# Designing a minibinder for a GntR family regulator

The target, a GntR family transcriptional regulator or one domain of it: MNTQLSIDLSSPIPPFEQIRSQLASMISIGALSPGARLSPVRALAADLGVATGTVARAYKELEAAGLVESRRRSGTVVRASSSNSTSSAAAQREVSEAIEELLLSSRRAGFGSETILALLRARLQQEKWQ

The starting binder, 83 residues long: SNDEGMTPEEKEDKAALEAFLLKHITLLYEDFEDLKKAGKLTEKDKKEIIAALQFKAEMAEENDIEELAKLAKETIEQIRNAN

A model of the two together, with the target as the first chain:
């Protein structure tokens, strides 16, 4: 089911966050519709070659964001739209799109990943982001 | 030491698995209890709930979470012994 997920183990982004963000994006664009069941944690972990706790953490973060919910025998499912859930998913999509735009612009400018990360880190420190 | 050489990331992943397992064991037990109280518990329901709990027990065992493996197994026995 979730064969479209990919993990880059050489990335500075932790594997749980890679899983979380890809699933959140799929929910945001409607690729995973309300009521769709996510893969069982154990099965997805095996498919991706990661620990079960890594997938469990991704699912926990999605549930905390209001994108999925735990259901008895159905496992973890995509929540039906609501103004609060839709607003949270829309906010996540907006940030994801801004990041994609940053990456496209950076590629055109010839920036490597180290430069992108250094610029972001410096800006966050300058803004005293917390 | 209690951290057993785990990184902070590995500790958070394991804690998330513990929370996930506890939540789903609880949800499965509540499903059984609700069906039993309503007089709607079938053998098919018992088999499906037990199979799901066994899966949780196996996950807990594989990750050295002895207390949750025990809880899942005790929950299975309670369901098997119900009329």
């Amino acid at each position: 089911m979730n064969t479209q997920l990919s993990i880059d183990l050489s990335s500075p982004i932790p594997p749980f966050e890679q899983i979380r963000s890809q699933l959140a994006s799929m929910i945001s664009i409607g690729a995973l519709s309300p009521g769709a069941r996510l893969s069982p944690v154990r099965a997805l972990a095996a498919d991706l070659g990661v620990a079960t706790g890594t997938v469990a953490r991704a699912y926990k973060e999605l549930e905390a964001a209001g994108l999925v919910e735990s259901r008895r025998r159905s496992g973890t499912v995509v929540r039906a739209s609501s103004s609060n859930s839709t607003s949270s998913a829309a906010a996540q999509r907006e940030v994801s799109e801004a990041i994609e735009e940053l990456l496209l612009s950076s590629r055109r400018a010839g920036f490597g990943s180290e430069t992108i990360l250094a610029l972001l880190r410096a800006r966050l420190q300058q803004e005293k982001w917390q | 030491s209690n951290d057993e050489g785990m990184t902070p990331e590995e500790k958070e992943d394991k804690a998330a698995l513990e929370a996930f397992l506890l939540k789903h064991i609880t949800l499965l037990y509540e499903d059984f209890e609700d069906l039993k109280k309503a007089g709607k518990l079938t053998e098919k329901d018992k088999k499906e709930i037990i199979a799901a709990l066994q899966f949780k027990a196996e996950m807990a065992e594989e990750n050295d979470i002895e207390e949750l493996a025990k809880l899942a197994k005790e929950t299975i026995e309670q369901i098997r012994n119900a009329n």

The site is rich in positive charge. The binder's first helix runs past the target's helical T52, G53, T54, A56 and R57 to a stretch bearing S70, R72 and R73. Its second helix also reaches target R73, along with V41 and R42.

Every structure and outcome here comes from a prediction model, so treat them as plausible guesses, not measurements. Each step makes replacements in the incumbent, the best binder so far.

1. D13->Q is predicted to be strongly deleterious. In the first helix, D13 lies against target G53 and T54, hydrogen bonds to T54 and forms a salt bridge with R57. With glutamine, the model cannot place the binder reliably. An amide can still hydrogen bond, so the missing charge may be part of the problem.

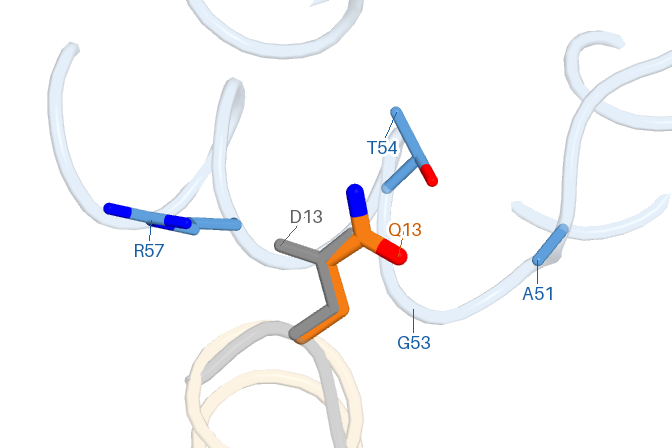
D13->Q overlaid on the earlier pose, with the old side chain gray, the new one orange and target A51, G53, T54 and R57 blue. Throughout, dashed lines are the polar contacts of just the one model drawn; the discussion ignores those that don't recur across predictions.

2. Together, E12->W and D34->Y make binding much less likely, by the model. E12 rests against target R57 and D34 pairs with target R72, and with aromatics in their place no dependable complex emerges. Lost charge or added bulk at either position could be responsible.

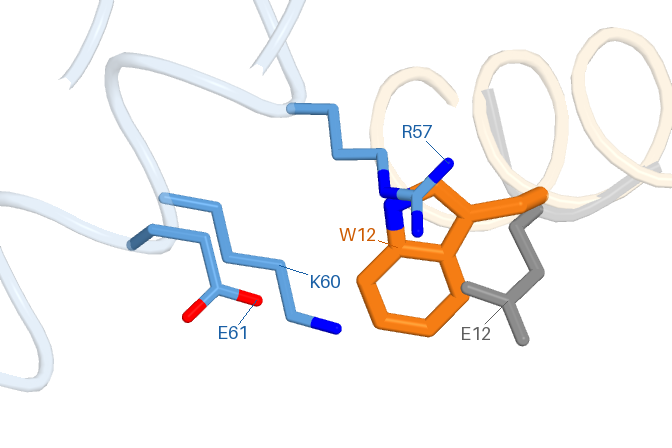
E12->W overlaid on the earlier pose, near target R57, K60 and E61.

3. H24->G with M59->Y is predicted to be very harmful. H24 hydrogen bonds to target S70 and touches G75, while M59, in the second helix, covers target V41 and R42. The variant's placement is uncertain. Glycine may loosen the helix, or the rigid tyrosine may not fit where methionine does.

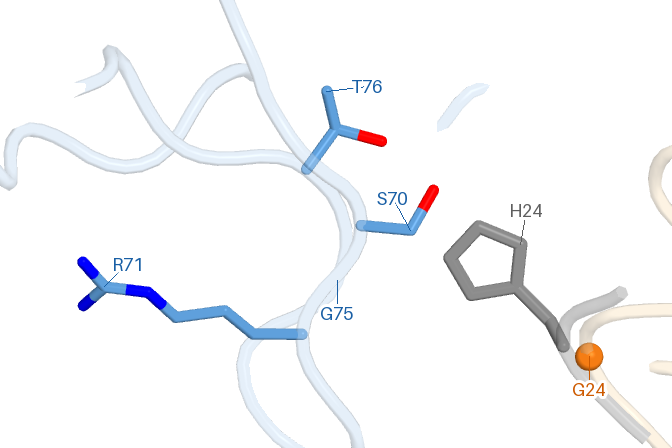
H24->G superimposed on the earlier pose, with target S70, R71, G75 and T76.

4. E12->V is predicted to be deleterious. Valine still touches target R57, though binder E9 loses contact with target P14. An acid probably suits the neighboring arginine better, and valine is also a poorer helix former.

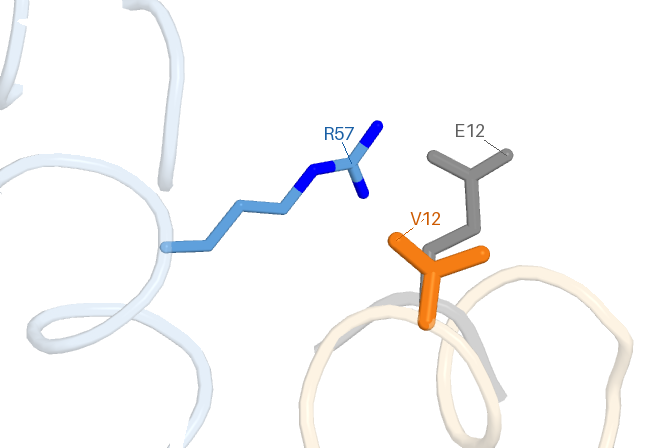
E12->V beside target R57.

5. E12->S leaves the design less likely to bind, by the model. The short serine hardly reaches target R57. Since a polar and a nonpolar substitute both fall short, glutamate's length and charge seem to be what count.

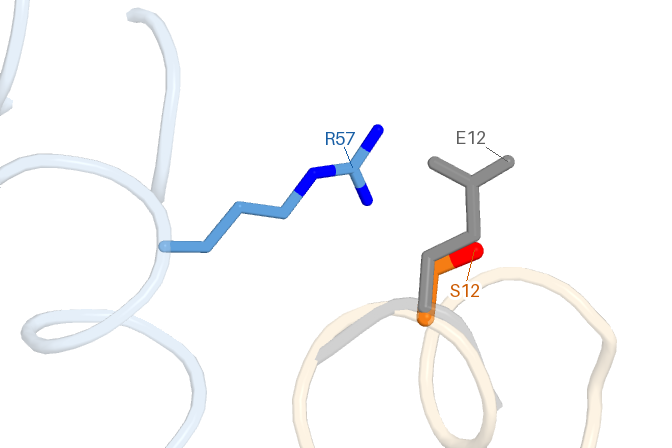
E12->S beside target R57.

6. A19->E is predicted to be beneficial, and the variant becomes the incumbent. Alanine has no stable contact here, whereas glutamate extends from the first helix to lie against target K60 and form a salt bridge. That pairing apparently outweighs the loss of binder E9's contact with target P14.

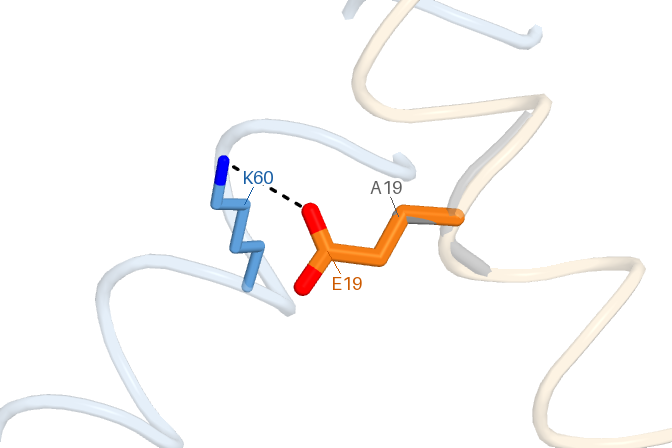
A19->E beside target K60.

7. The model finds D13->T plus E58->I highly deleterious. The pair removes the acids that bridge to target R57 and R42, respectively, and leaves no convincing binding arrangement. Each helix gives up a charge, so neither replacement can be singled out.

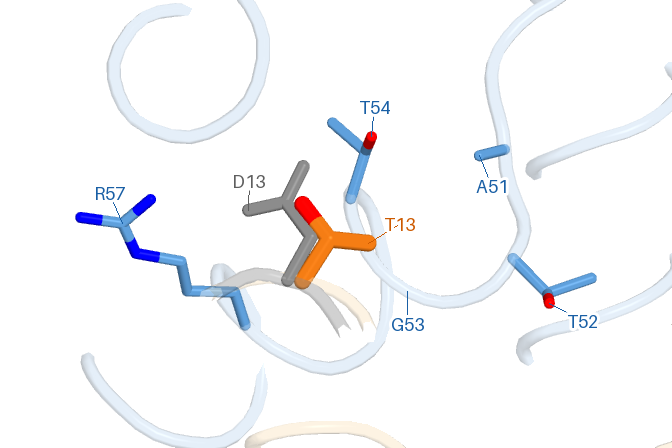
D13->T overlaid on the earlier pose, with target A51, T52, G53, T54 and R57.

8. D13->L is predicted to be harmful. Leucine touches target G53 and R57 but cannot make aspartate's hydrogen bond or salt bridge. Binder E9 and E12 also lose their contacts with R57, and L17 with G53, suggesting that the whole patch loosens. The contacts do not explain why leucine costs less than glutamine.

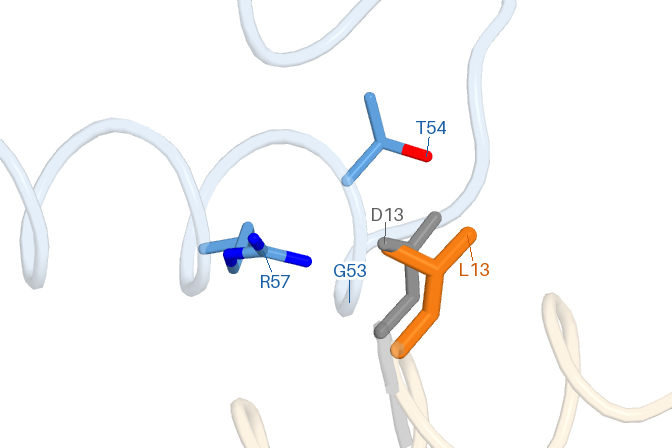
D13->L among target G53, T54 and R57.

9. With L17->H and E19->W, binding is far less likely, by the model. Histidine keeps leucine's contacts with target T52, G53 and A56 and adds a hydrogen bond to T52. Tryptophan lies across target K60 and E63 but forfeits the salt bridge to K60. That loss, or the cost of burying a polar histidine, may outweigh the new contacts.

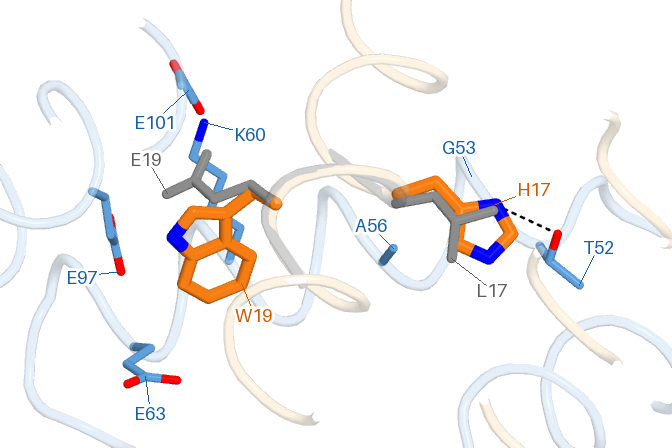
L17->H and E19->W, with the old binder overlaid on the new pose, and target T52, G53, A56, K60, E63, E97 and E101.

10. D13->F and A16->F are predicted to be severely harmful in combination. Both original side chains are small and face the target helix around R57. The model cannot settle on a complex for the variant, plausibly because the rings crowd that helix while D13's polar bonds disappear.

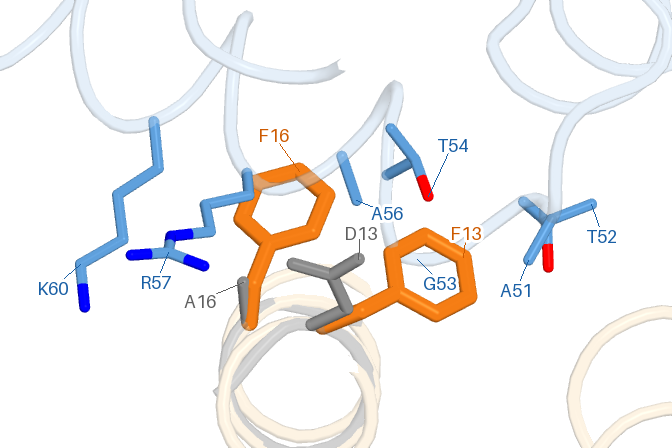
D13->F and A16->F overlaid on the earlier pose, with target A51, T52, G53, T54, A56, R57 and K60.

11. The prediction for L17->Q with L27->Q is strongly deleterious. L17 covers target T52, G53 and A56, and L27 lies against target S70 and R72. With glutamines, the binder has no reliable placement, which suggests that at least one of these patches needs a nonpolar partner.

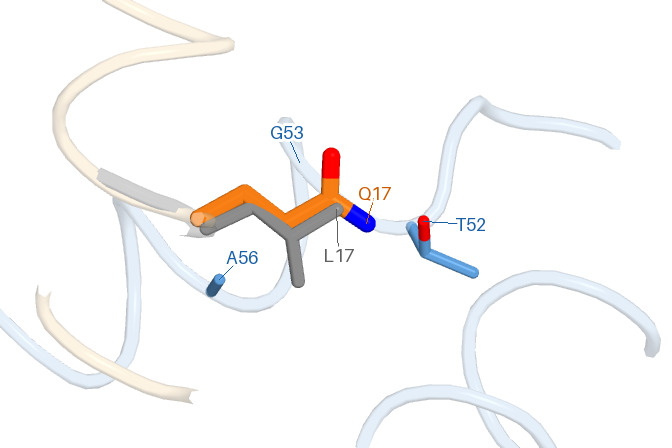
L17->Q superimposed on the earlier pose, near target T52, G53 and A56.

12. F55->W is predicted to be neutral, so the incumbent stays. Either ring, projecting from the second helix, leans on target R42, and the larger one finds no additional partner.

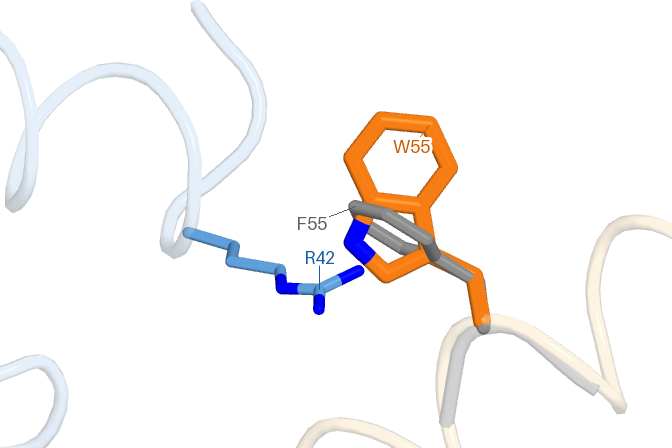
F55->W beside target R42.

13. L28->A with D34->S makes the design much less likely to bind, by the model. Alanine loses leucine's contact with target R73, and serine only grazes target R72, where aspartate forms a salt bridge. Binder I49 also parts from R73, although D31 now rests against it. The shorter side chains probably leave these arginines poorly supported.

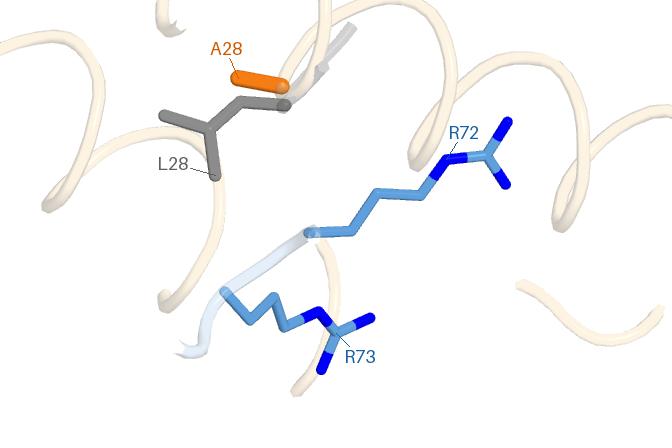
L28->A near target R72 and R73.

14. D13->E with H24->F is predicted to be helpful, and both are carried forward. Glutamate keeps the contacts with target G53 and T54, including the hydrogen bond, but lies against R57 without the salt bridge. Phenylalanine covers target S70 and G75 as histidine does, and binder K23 takes over hydrogen bonding to S70. Binder F20 loses touch with target A56. The gain could come from the longer acid, the more hydrophobic ring or both.

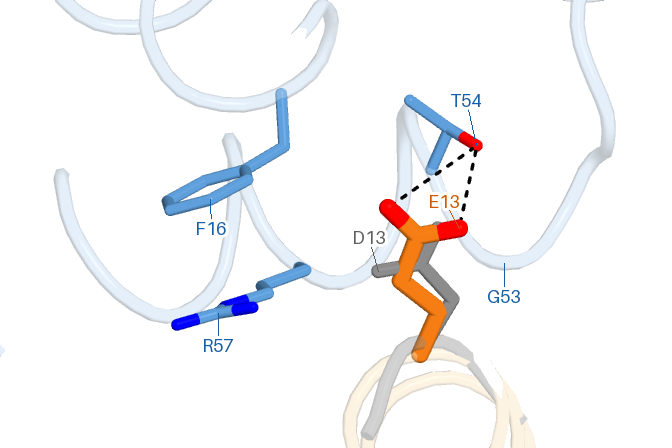
D13->E among target F16, G53, T54 and R57.

15. The model judges A16->I with K23->Q very harmful. Isoleucine adds target K60 to alanine's contacts with A56 and R57. Glutamine keeps the hydrogen bond to target S70 but loses lysine's packing there and its salt bridge to E63. Nearby, binder E13 bridges to R57 and F20 regains A56, while E12 and L17 lose those respective target partners. Crowding or the missing positive charge could explain the result.

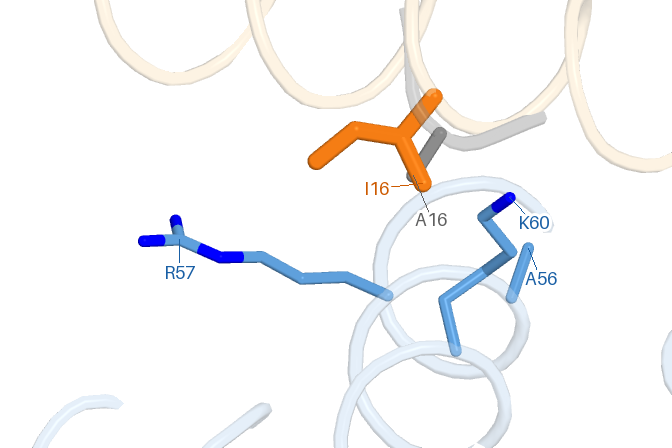
A16->I near target A56, R57 and K60.

16. E19->N plus M59->L is predicted to be sharply deleterious. Asparagine cannot replace the salt bridge to target K60, and branched leucine may fit target V41 and R42 less well than flexible methionine. No trustworthy complex is predicted, so the cause stays open.

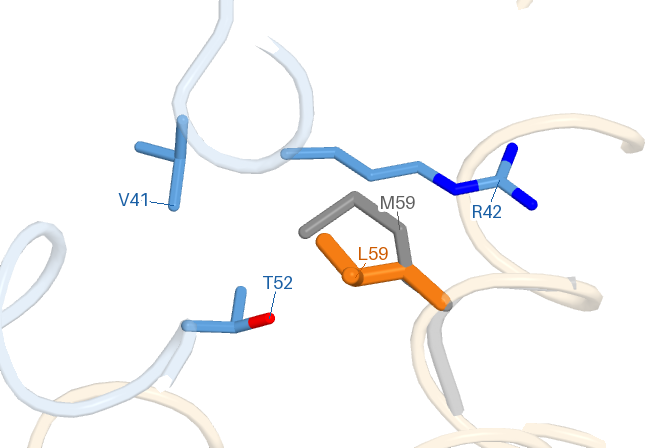
M59->L overlaid on the earlier pose, with target V41, R42 and T52.

17. M6->L with F55->E makes binding more likely, by the model, and both join the incumbent. Binder position 6 sits in a loop, with no lasting target contact before or after. At 55, a ring resting on target R42 gives way to an acid that only brushes P40 and R42. The contacts do not account for the gain, though longer-range attraction to the arginine is possible.

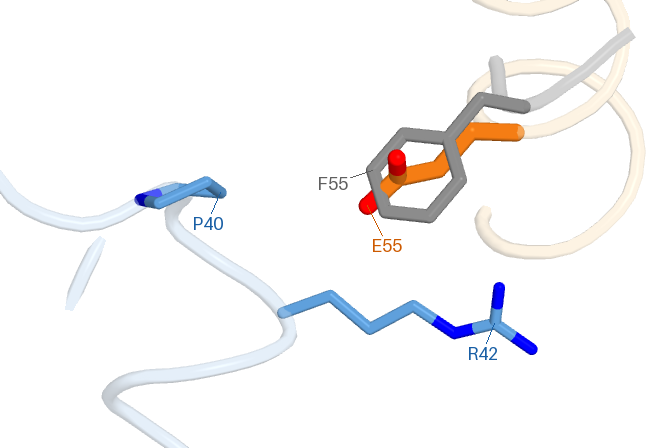
F55->E near target P40 and R42.

18. K23->M is predicted to be harmful. Methionine still lies against target S70, but the hydrogen bond to it and the salt bridge to target E63 are gone, and binder A16 loses target A56. Because methionine has a similar shape, lysine's charged tip is probably what matters.

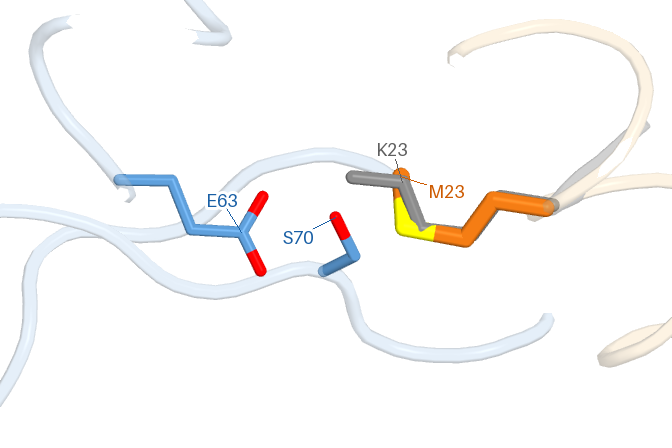
K23->M near target E63 and S70.

The best design comes from step 17 and carries M6->L, D13->E, A19->E, H24->F and F55->E. The model is confident in its interface and finds it far more likely to bind than the starting design.

Its sequence: SNDEGLTPEEKEEKAALEEFLLKFITLLYEDFEDLKKAGKLTEKDKKEIIAALQEKAEMAEENDIEELAKLAKETIEQIRNAN

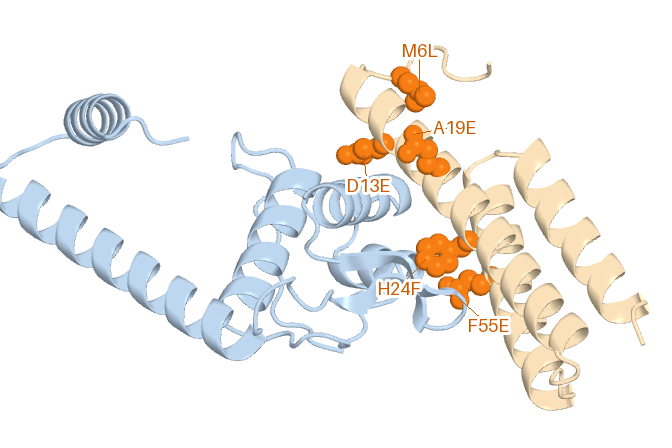
The final complex, with the target pale blue, the binder pale orange and the side chains that differ from the start as orange spheres.

What does this target want from a binder? The predictions favor acids facing its basic residues: binder E12 at target R57, E19 at K60, D31 and D34 at R72, D31, D45 and E48 at R73, and E58 and E62 at R42. Of these, only positions 12 and 19 are tested alone. They also favor an acid at binder position 13 that hydrogen bonds to target T54, and a lysine at 23 that reaches target E63 and S70.

Between the charges, the favored design has a nonpolar face: small A16 and larger L17 against the target helix around A56, F20 and M59 on target V41, and F24, L27 and L28 along target S70 to G75. Replacements on this face come only in pairs, so individual preferences are less certain. Binder position 55 does not appear to need a ring.

The predictions argue against neutralizing binder positions 12, 13 or 23 and, more tentatively, against adding bulk at 16 or making the interface leucines shorter or polar. On this surface, extra contact seems a poor trade for a well-placed charge.